The starting design is a 66-residue minibinder that sits against the strands of a cupin type-2 domain-containing protein from Polynucleobacter.

Target sequence: MIIKSTPFSLALWVLYSSCSLAQAEPQSQEMINDTTPPGTVVKASEALLLHQTHPSGNDIVIMKTIRPSGTRTPIHQHPSSGSTCVISGEMTLYLEGAAPQRAPAGACYAMPAGKKMAGVNSGQQEAVMIDIFITPKGGELWTVVESQHQKLQNQLTPPMLPMLPIAPVPPSHQ

Starting binder: MDRAELLERVRRLFRNAGIPVYERDDGSFVLVFRSKNFQPFDEDGNPVDAIFVPLTEDQLRKILDP

Predicted structure:
């Protein structure tokens, strides 16, 4: 070890500090608001109900999801905003920068783009929900950021279905 | 489910998601995705306030079916 406190000694200090910061980053990726969402990570049953390309180049995606009681999604992000609407059972959204948002049957919650989140079924029965997104054409619906669950990132590519011709809505109804 | 019940459930579901629903004269529906809740854009990739997405009655029934 060189004790002659050169600019290299300062570089050694910086490297040590960088290592400490790197260790904190992986742990923060596994939490939302300094807490781990409750429930066991399980791949839910998912069905694509609608996947159409709008002439504007947006993809419209509607999925039905069925989630067992006591399970959750991995911590993930959506590149585009969306909404989840609960048909039966209940869901709770854990969202970066917000308190947990409970949605009983008949309620919806928003899924802002770029925020860490996890959907949790803390109820006593399976939850059935509709997930609704607009994405850029060919975009990913989600990015799994919880390191130990990265294998859930890959799903079957949903088939593209032709959209009905877009007829202008009368301007007075906007 | 009959058409009146379908309309009631469709409007309630999509209104709760922030998506207005209009019925067209041909019996199809139009969903309105607005920038407040979603990020629509035009064919040139510029942000826009809304896009209009037509759906058939059959497509809406598939969304609501268990």
């Amino acid at each position: 070890m060189i004790i002659k406190s050169t600019p290299f000694s300062l570089a050694l200090w910086v490297l040590y500090s960088s290592c400490s910061l790197a260790q904190a980053e992986p742990q923060s990726q596994e939490m939302i608001n300094d807490t781990t969402p409750p429930g066991t990570v399980v791949k839910a049953s998912e069905a694509l109900l609608l996947h159409q390309t709008h002439p504007s180049g947006n993809d419209i995606v509607i999925m039905k999801t069925i989630r067992p009681s006591g399970t959750r999604t991995p911590i993930h992000q959506h590149p585009s905003s969306g909404s989840t609407c609960v048909i039966s059972g209940e869901m709770t959204l854990y969202l970066e920068g917000a308190a947990p948002q409970r949605a009983p049957a008949g309620a919806c919650y928003a899924m802002p783009a770029g925020k860490k989140m996890a959907g949790v079924n803390s109820g006593q029965q399976e939850a059935v929900m509709i997930d609704i997104f607009i994405t850029p054409k060919g975009g990913e619906l989600w990015t799994v950021v919880e390191s130990q669950h990265q294998k859930l990132q890959n799903q079957l590519t949903p088939p593209m279905l032709p959209m009905l011709p877009i007829a202008p809505v009368p301007p007075s109804h906007q | 489910m009959d058409r009146a019940e379908l309309l009631e459930r469709v409007r309630r579901l999509f209104r709760n998601a922030g998506i207005p629903v209009y019925e067209r004269d041909d019996g199809s529906f139009v969903l309105v995705f607005r920038s407040k809740n979603f990020q629509p854009f035009d064919e040139d990739g510029n942000p826009v306030d809304a896009i209009f997405v037509p759906l058939t009655e059959d497509q809406l029934r598939k969304i609501l079916d268990p």

The binder's Phe14, Ile19, Phe33 and Phe38 cover a hydrophobic patch formed by the target's Ile60, Ile62, Ile132 and Ile134. Its first helix also lies over target Cys85 and Cys108, its third strand runs past target Leu50 and His54, and its second helix reaches target Ile130. All structures and binding effects described here come from computation, and none has been measured.

## Mutant 1: Phe33 to Val

Phe33, on the binder's second strand, rests against target Ile60, Ile132 and Ile134. Swapping it for Val reduces predicted binding. Val keeps only the contact with Ile134: it is hydrophobic and suits a strand, but is probably too short to span the patch.

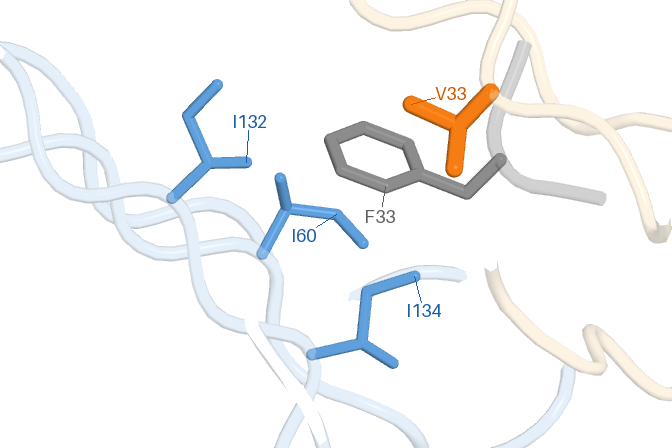
Phe33 to Val, with the old side chain in gray, the new one in orange, and target Ile60, Ile132 and Ile134 in blue. Throughout, dashed lines are the polar contacts of just the one model drawn; the discussion ignores those that don't recur across predictions.

## Mutant 2: Phe14 to His

In the binder's first helix, Phe14 touches target Ile62 and Ile132. With His there, predicted affinity is lower. His makes no steady target contact, though binder Pro66 now meets target Ile87. A smaller, polar ring is likely a poor partner for the isoleucines.

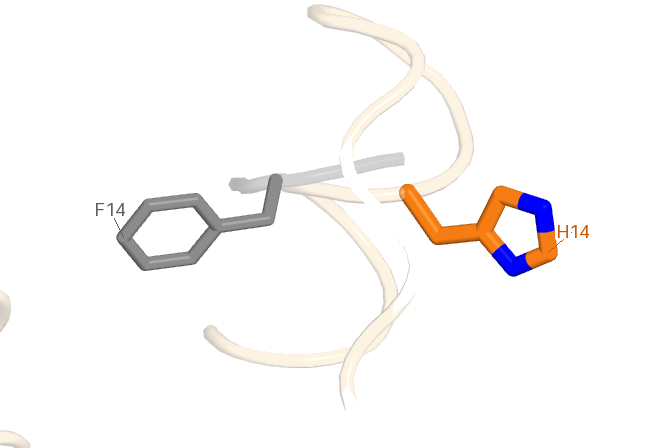
Phe14 to His, with the old binder overlaid on the new pose.

## Mutant 3: Phe33 to His

His now replaces binder Phe33 over target Ile60, Ile132 and Ile134. This mutant comes out behind in the prediction. His touches Ile132 and hydrogen-bonds to target Ser83, but the binder shifts, gaining some contacts and losing others at its Asn16, Ile19 and Phe38. The new bond apparently cannot repay the lost hydrophobic coverage.

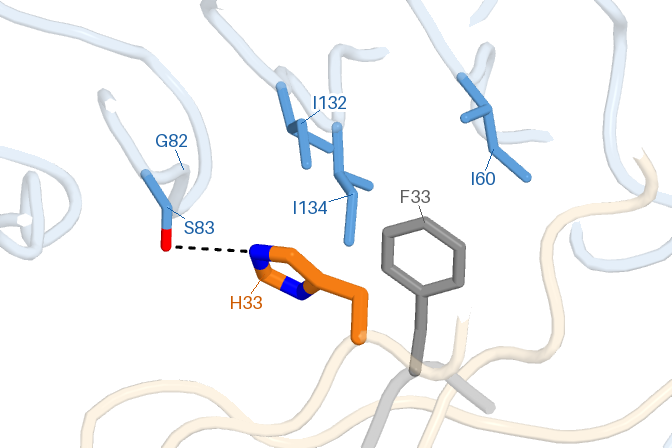
Phe33 to His, among target Ile60, Ser83, Ile132 and Ile134.

## Mutant 4: Phe33 to Asn

The same binder ring, spanning the target's isoleucines, is swapped for Asn. Predicted binding is greatly reduced, and the binder cannot be placed on the target with confidence. A short amide gives up both reach and hydrophobicity, which may be why it fares worse than Val or His.

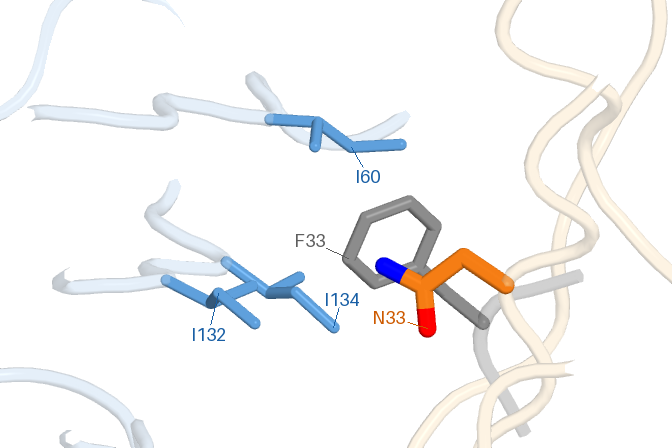
Phe33 to Asn, with target Ile60, Ile132 and Ile134.

## Mutant 5: Phe14 to Val

Binder Phe14, which leans on target Ile62 and Ile132, becomes Val. Predicted affinity is far lower, and no reliable bound arrangement emerges. Val is short, and its branching near the backbone is unfavorable in helices. Together with the His swap, this suggests that the position needs both size and nonpolar character.

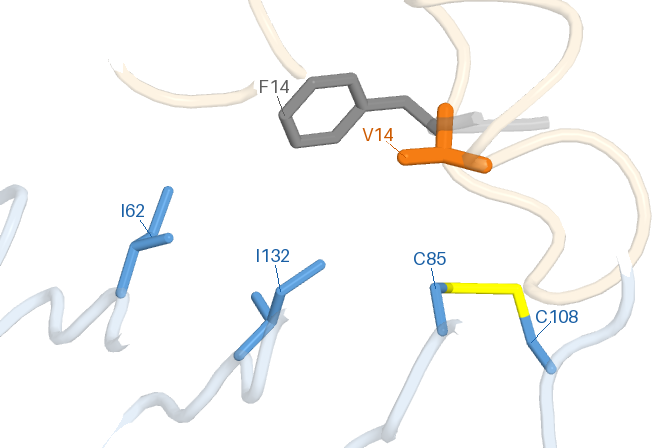
Phe14 to Val, overlaid on the earlier pose, with target Ile62, Cys85, Cys108 and Ile132.

## Mutant 6: Phe38 to Val

From a binder loop, Phe38 reaches target Gly82, Ser83, Ile132 and Ile134. The Val mutant comes out behind in the prediction. Of those partners only Ile134 remains, so the smaller side chain probably leaves this spot underfilled.

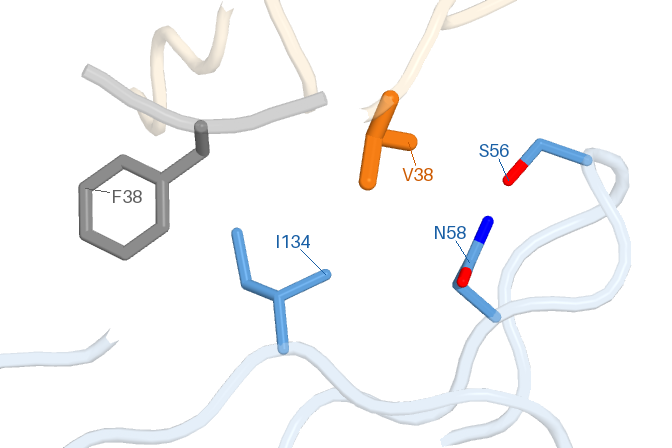
Phe38 to Val, with the old binder overlaid on the new pose, near target Ser56, Asn58 and Ile134.

## Mutant 7: Leu55 to Tyr

Leu55, on the binder's third strand, sits against target Leu50. Changing it to Tyr sharply reduces predicted binding. Tyr hydrogen-bonds to the backbone of target Leu49, and the binder moves. New contacts form, but binder Phe14 and Ile19 both lose target Ile132. The bulky ring may not fit without displacing the first helix.

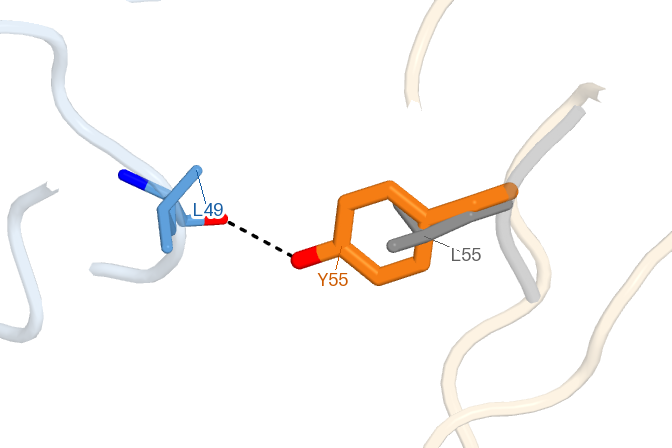
Leu55 to Tyr, with the old binder overlaid on the new pose, beside target Leu49.

## Mutant 8: Phe38 to Ser

Ser takes the place of binder Phe38 against target Gly82, Ser83, Ile132 and Ile134. Predicted affinity is lower. Ser only grazes target Ser81, Gly82 and Ile134, and as with Val, the likely cost is lost buried surface.

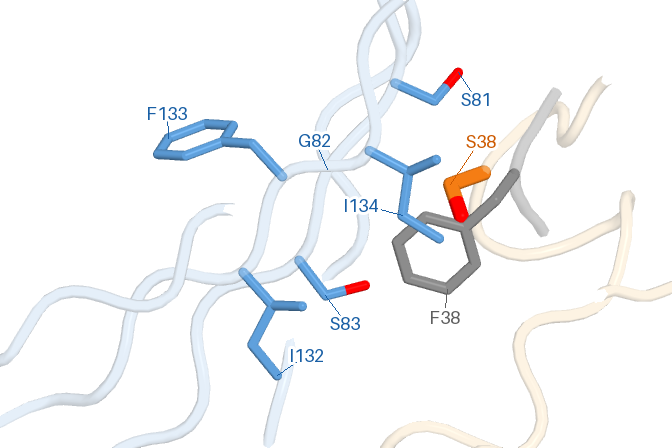
Phe38 to Ser, with target Ser81, Gly82, Ser83, Ile132 and Ile134.

## Mutant 9: Pro54 to Thr

Pro54, on the binder's third strand, touches target Ile166. With Thr in its place, predicted binding is improved, and this becomes the best design so far. Thr makes only light contact with target Gln52, which hardly explains the gain. One possibility is that the strand benefits from the backbone NH and conformational freedom that proline lacks.

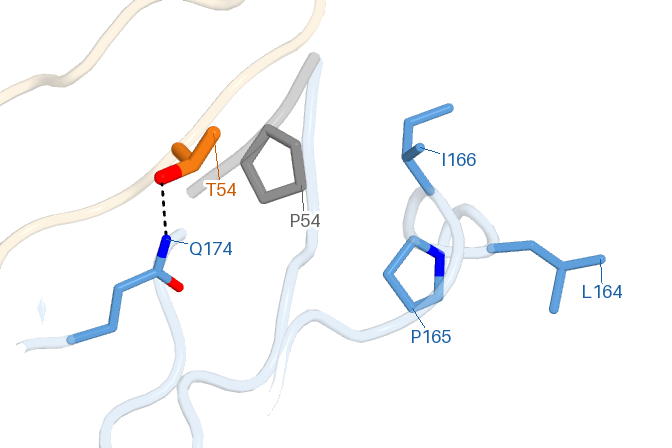
Pro54 to Thr, with target Leu164, Pro165, Ile166 and Gln174.

## Mutant 10: Leu55 to Ile

In the design carrying Thr54, binder Leu55, the partner of target Leu50, becomes Ile. The mutant comes out ahead in the prediction, so both swaps go forward. Ile itself just brushes target Leu50 and Gln52. Elsewhere, binder Gln39 gains a hydrogen bond to the backbone of target Ser81, binder Pro40 meets target Ile134, and the backbone of binder Phe41 bonds to target Ser56. Ile favors strands and may help seat the binder so that this loop can engage.

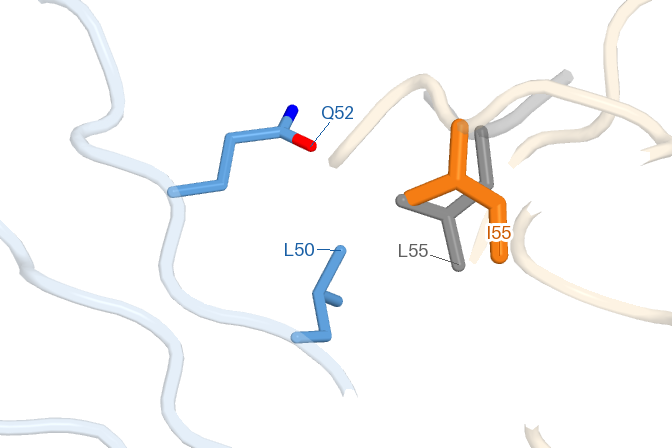
Leu55 to Ile, beside target Leu50 and Gln52.

## Mutant 11: Phe33 to Val

With Thr54 and Ile55 in place, binder Phe33 still covers target Ile60, Ile132 and Ile134. Swapping it for Val lowers predicted affinity here too. Val reaches only Ile134, and the new contacts of binder Gln39 and Pro40 vanish, suggesting that the ring also helps position their loop.

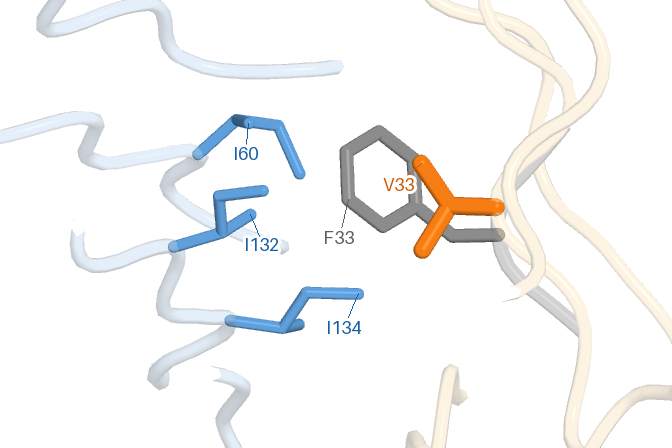
Phe33 to Val, facing target Ile60, Ile132 and Ile134.

## Mutant 12: Phe38 to Gln

Binder Phe38, now against target Gly82, Ile132 and Ile134, is changed to Gln. Predicted binding is reduced. Gln touches target Ser81 and Gly82 and hydrogen-bonds to target Ser83 and the Ile132 backbone, but binder Gln39, Pro40 and Phe41 lose contacts. An amide must shed water to form such bonds, so they may be worth less than the ring's packing.

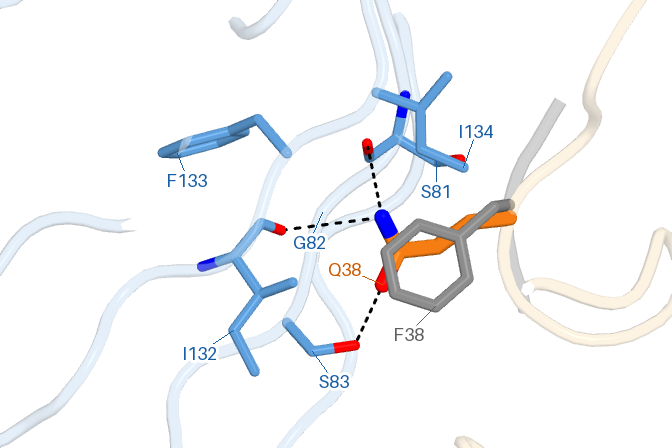
Phe38 to Gln, with target Ser81, Gly82, Ser83, Ile132 and Ile134.

## Mutant 13: Asn16 to Leu

Asn16, in the binder's first helix, touches target Cys108 and hydrogen-bonds to the backbone of target Gly106. Leu leaves predicted binding essentially unchanged, and Asn stays. Leu keeps the Cys108 contact, while the bond to Gly106 disappears, as does that from binder Gln39 to target Ser81. Nonpolar contact may offset these losses.

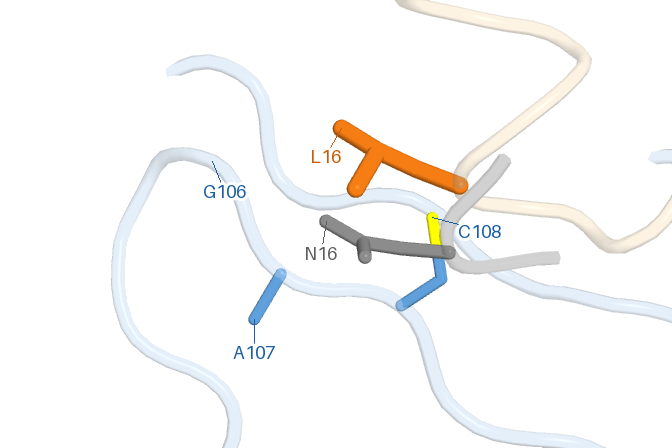
Asn16 to Leu, near target Gly106, Ala107 and Cys108.

## Mutant 14: Phe41 to Glu

The binder's loop residue Phe41 lies against target Gly57, Asn58 and Pro136, and its backbone hydrogen-bonds to target Ser56 and Asn58. With Glu here, the design comes out behind in the prediction. The backbone bonds survive, and binder Asp65 gains one to target Lys64, but the ring's packing is gone. That packing probably contributes in its own right.

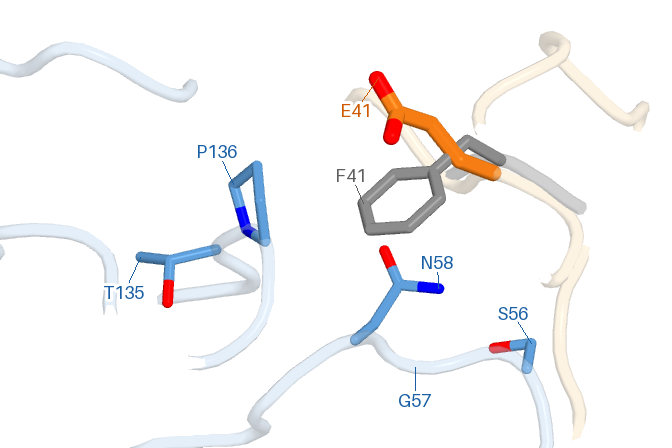
Phe41 to Glu, with target Ser56, Gly57, Asn58 and Pro136.

## Mutant 15: Ser35 to Val

Ser35 sits in a binder loop without any lasting target contact. When it becomes Val, predicted affinity is much lower. Val makes no steady contact either, yet the binder shifts: its Ile19 and Phe38 lose target Ile132, and Phe38 also leaves target Gly82. The effect seems indirect, perhaps because Ser supports a loop shape that branched, nonpolar Val cannot.

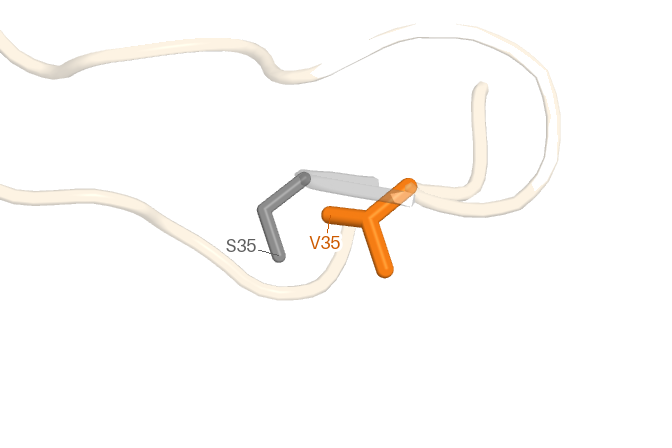
Ser35 to Val, with no target residue near enough to draw.

## Mutant 16: Phe52 to Ser

Phe52, on the binder's third strand, hydrogen-bonds through its backbone to target His54. Predicted binding is about the same with Ser, and the swap is not kept. Ser only skims His54. Binder Ile51 takes over from Pro40 at target Ile134, and binder Ile55 settles against target Leu50. This ring appears to add little to the interface.

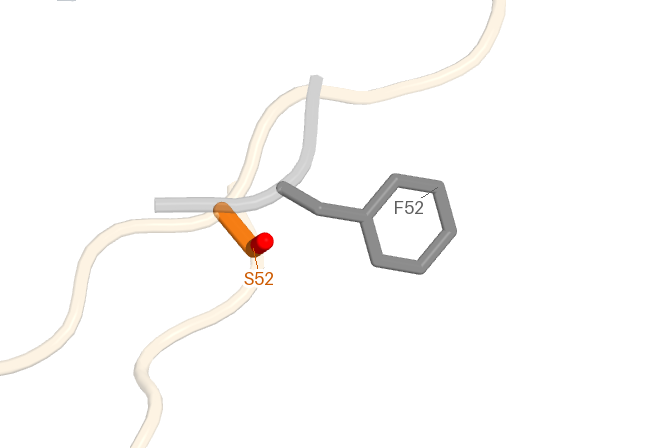
Phe52 to Ser, with no target residue within drawing range.

## Mutant 17: Ala17 to Leu

Ala17, in the binder's first helix, nestles against target Cys108. The Leu mutant comes out far behind in the prediction. Leu reaches target Ser83 and Cys85 as well as Cys108, but the binder is displaced, gaining contacts at its Gln59 and Lys62 and losing others at Ile19, Gln39 and Phe41. The larger side chain probably acts as a wedge.

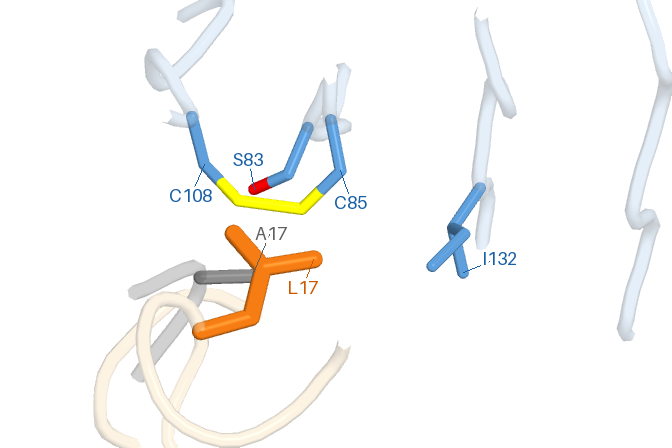
Ala17 to Leu, among target Ser83, Cys85, Cys108 and Ile132.

## Mutant 18: Gln39 to Glu

The binder's loop residue Gln39 hydrogen-bonds to the backbone of target Ser81. With Glu, predicted affinity is higher, and the swap joins the best design so far. Glu keeps that bond, adds another to the Ser81 side chain and rests against the residue, although binder Phe38 loses target Ile132. A carboxylate can accept bonds from both a backbone NH and a hydroxyl, which likely suits this serine.

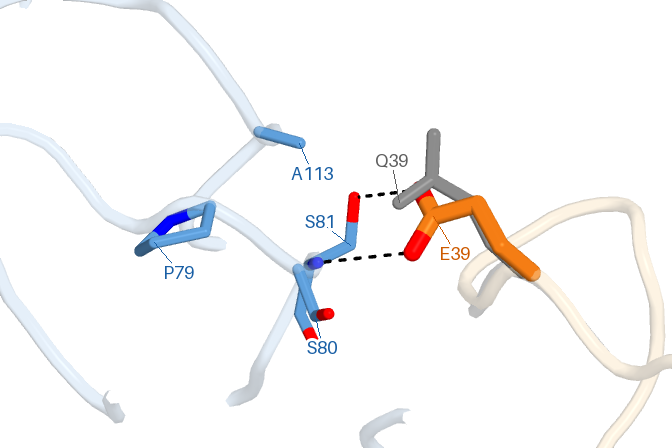
Gln39 to Glu, with target Pro79, Ser80, Ser81 and Ala113.

## Mutant 19: Asp65 to Ser

Asp65, near the binder's C-terminus, has no stable target contact in the best design so far. Swapping it for Ser makes no clear difference to predicted binding, so Asp remains. Ser lightly touches target Lys64, while binder Ala17 loses target Cys108. This side chain probably matters little.

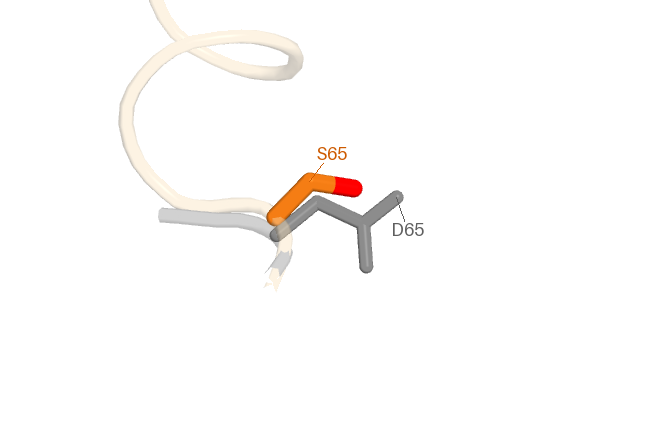
Asp65 to Ser, with no target residue close enough to show.

## What the predictions favor

The best design overall carries Pro54 to Thr, Leu55 to Ile and Gln39 to Glu. Its predicted binding is much improved over the start, and its interface is modelled with confidence.

Final binder: MDRAELLERVRRLFRNAGIPVYERDDGSFVLVFRSKNFEPFDEDGNPVDAIFVTITEDQLRKILDP

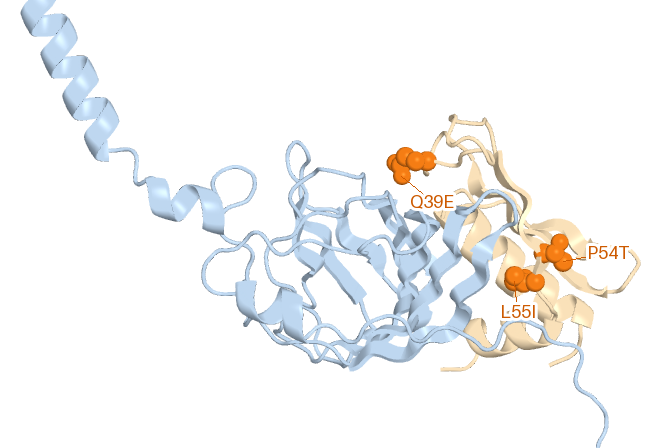
The final complex, with the target in pale blue, the binder in pale orange and the changed side chains as orange spheres.

The predictions favor large nonpolar side chains over the target's Ile60, Ile62, Ile132 and Ile134. Phe at binder positions 14, 33 and 38 outperforms every smaller or more polar replacement tried, even those that add hydrogen bonds. Phe is also preferred to Glu at binder position 41, beside target Pro136.

Around that core, the predictions favor Glu at binder position 39 to pair with target Ser81, and strand-friendly residues at 54 and 55. In the final model, the backbone of binder Thr54 bonds to target Gln52, and binder Ile55 lies against target Leu50. Binder positions 16, 52 and 65 each tolerate the one swap tried.

The changes to avoid, besides thinning the hydrophobic core, are those that add bulk and unseat the modelled binder: Leu at 17, Val at 35 and Tyr at 55. The predictions favor keeping the binder's small Ala17 against target Cys108, and keeping its Ser35, which has no steady target contact but appears to position residues that do.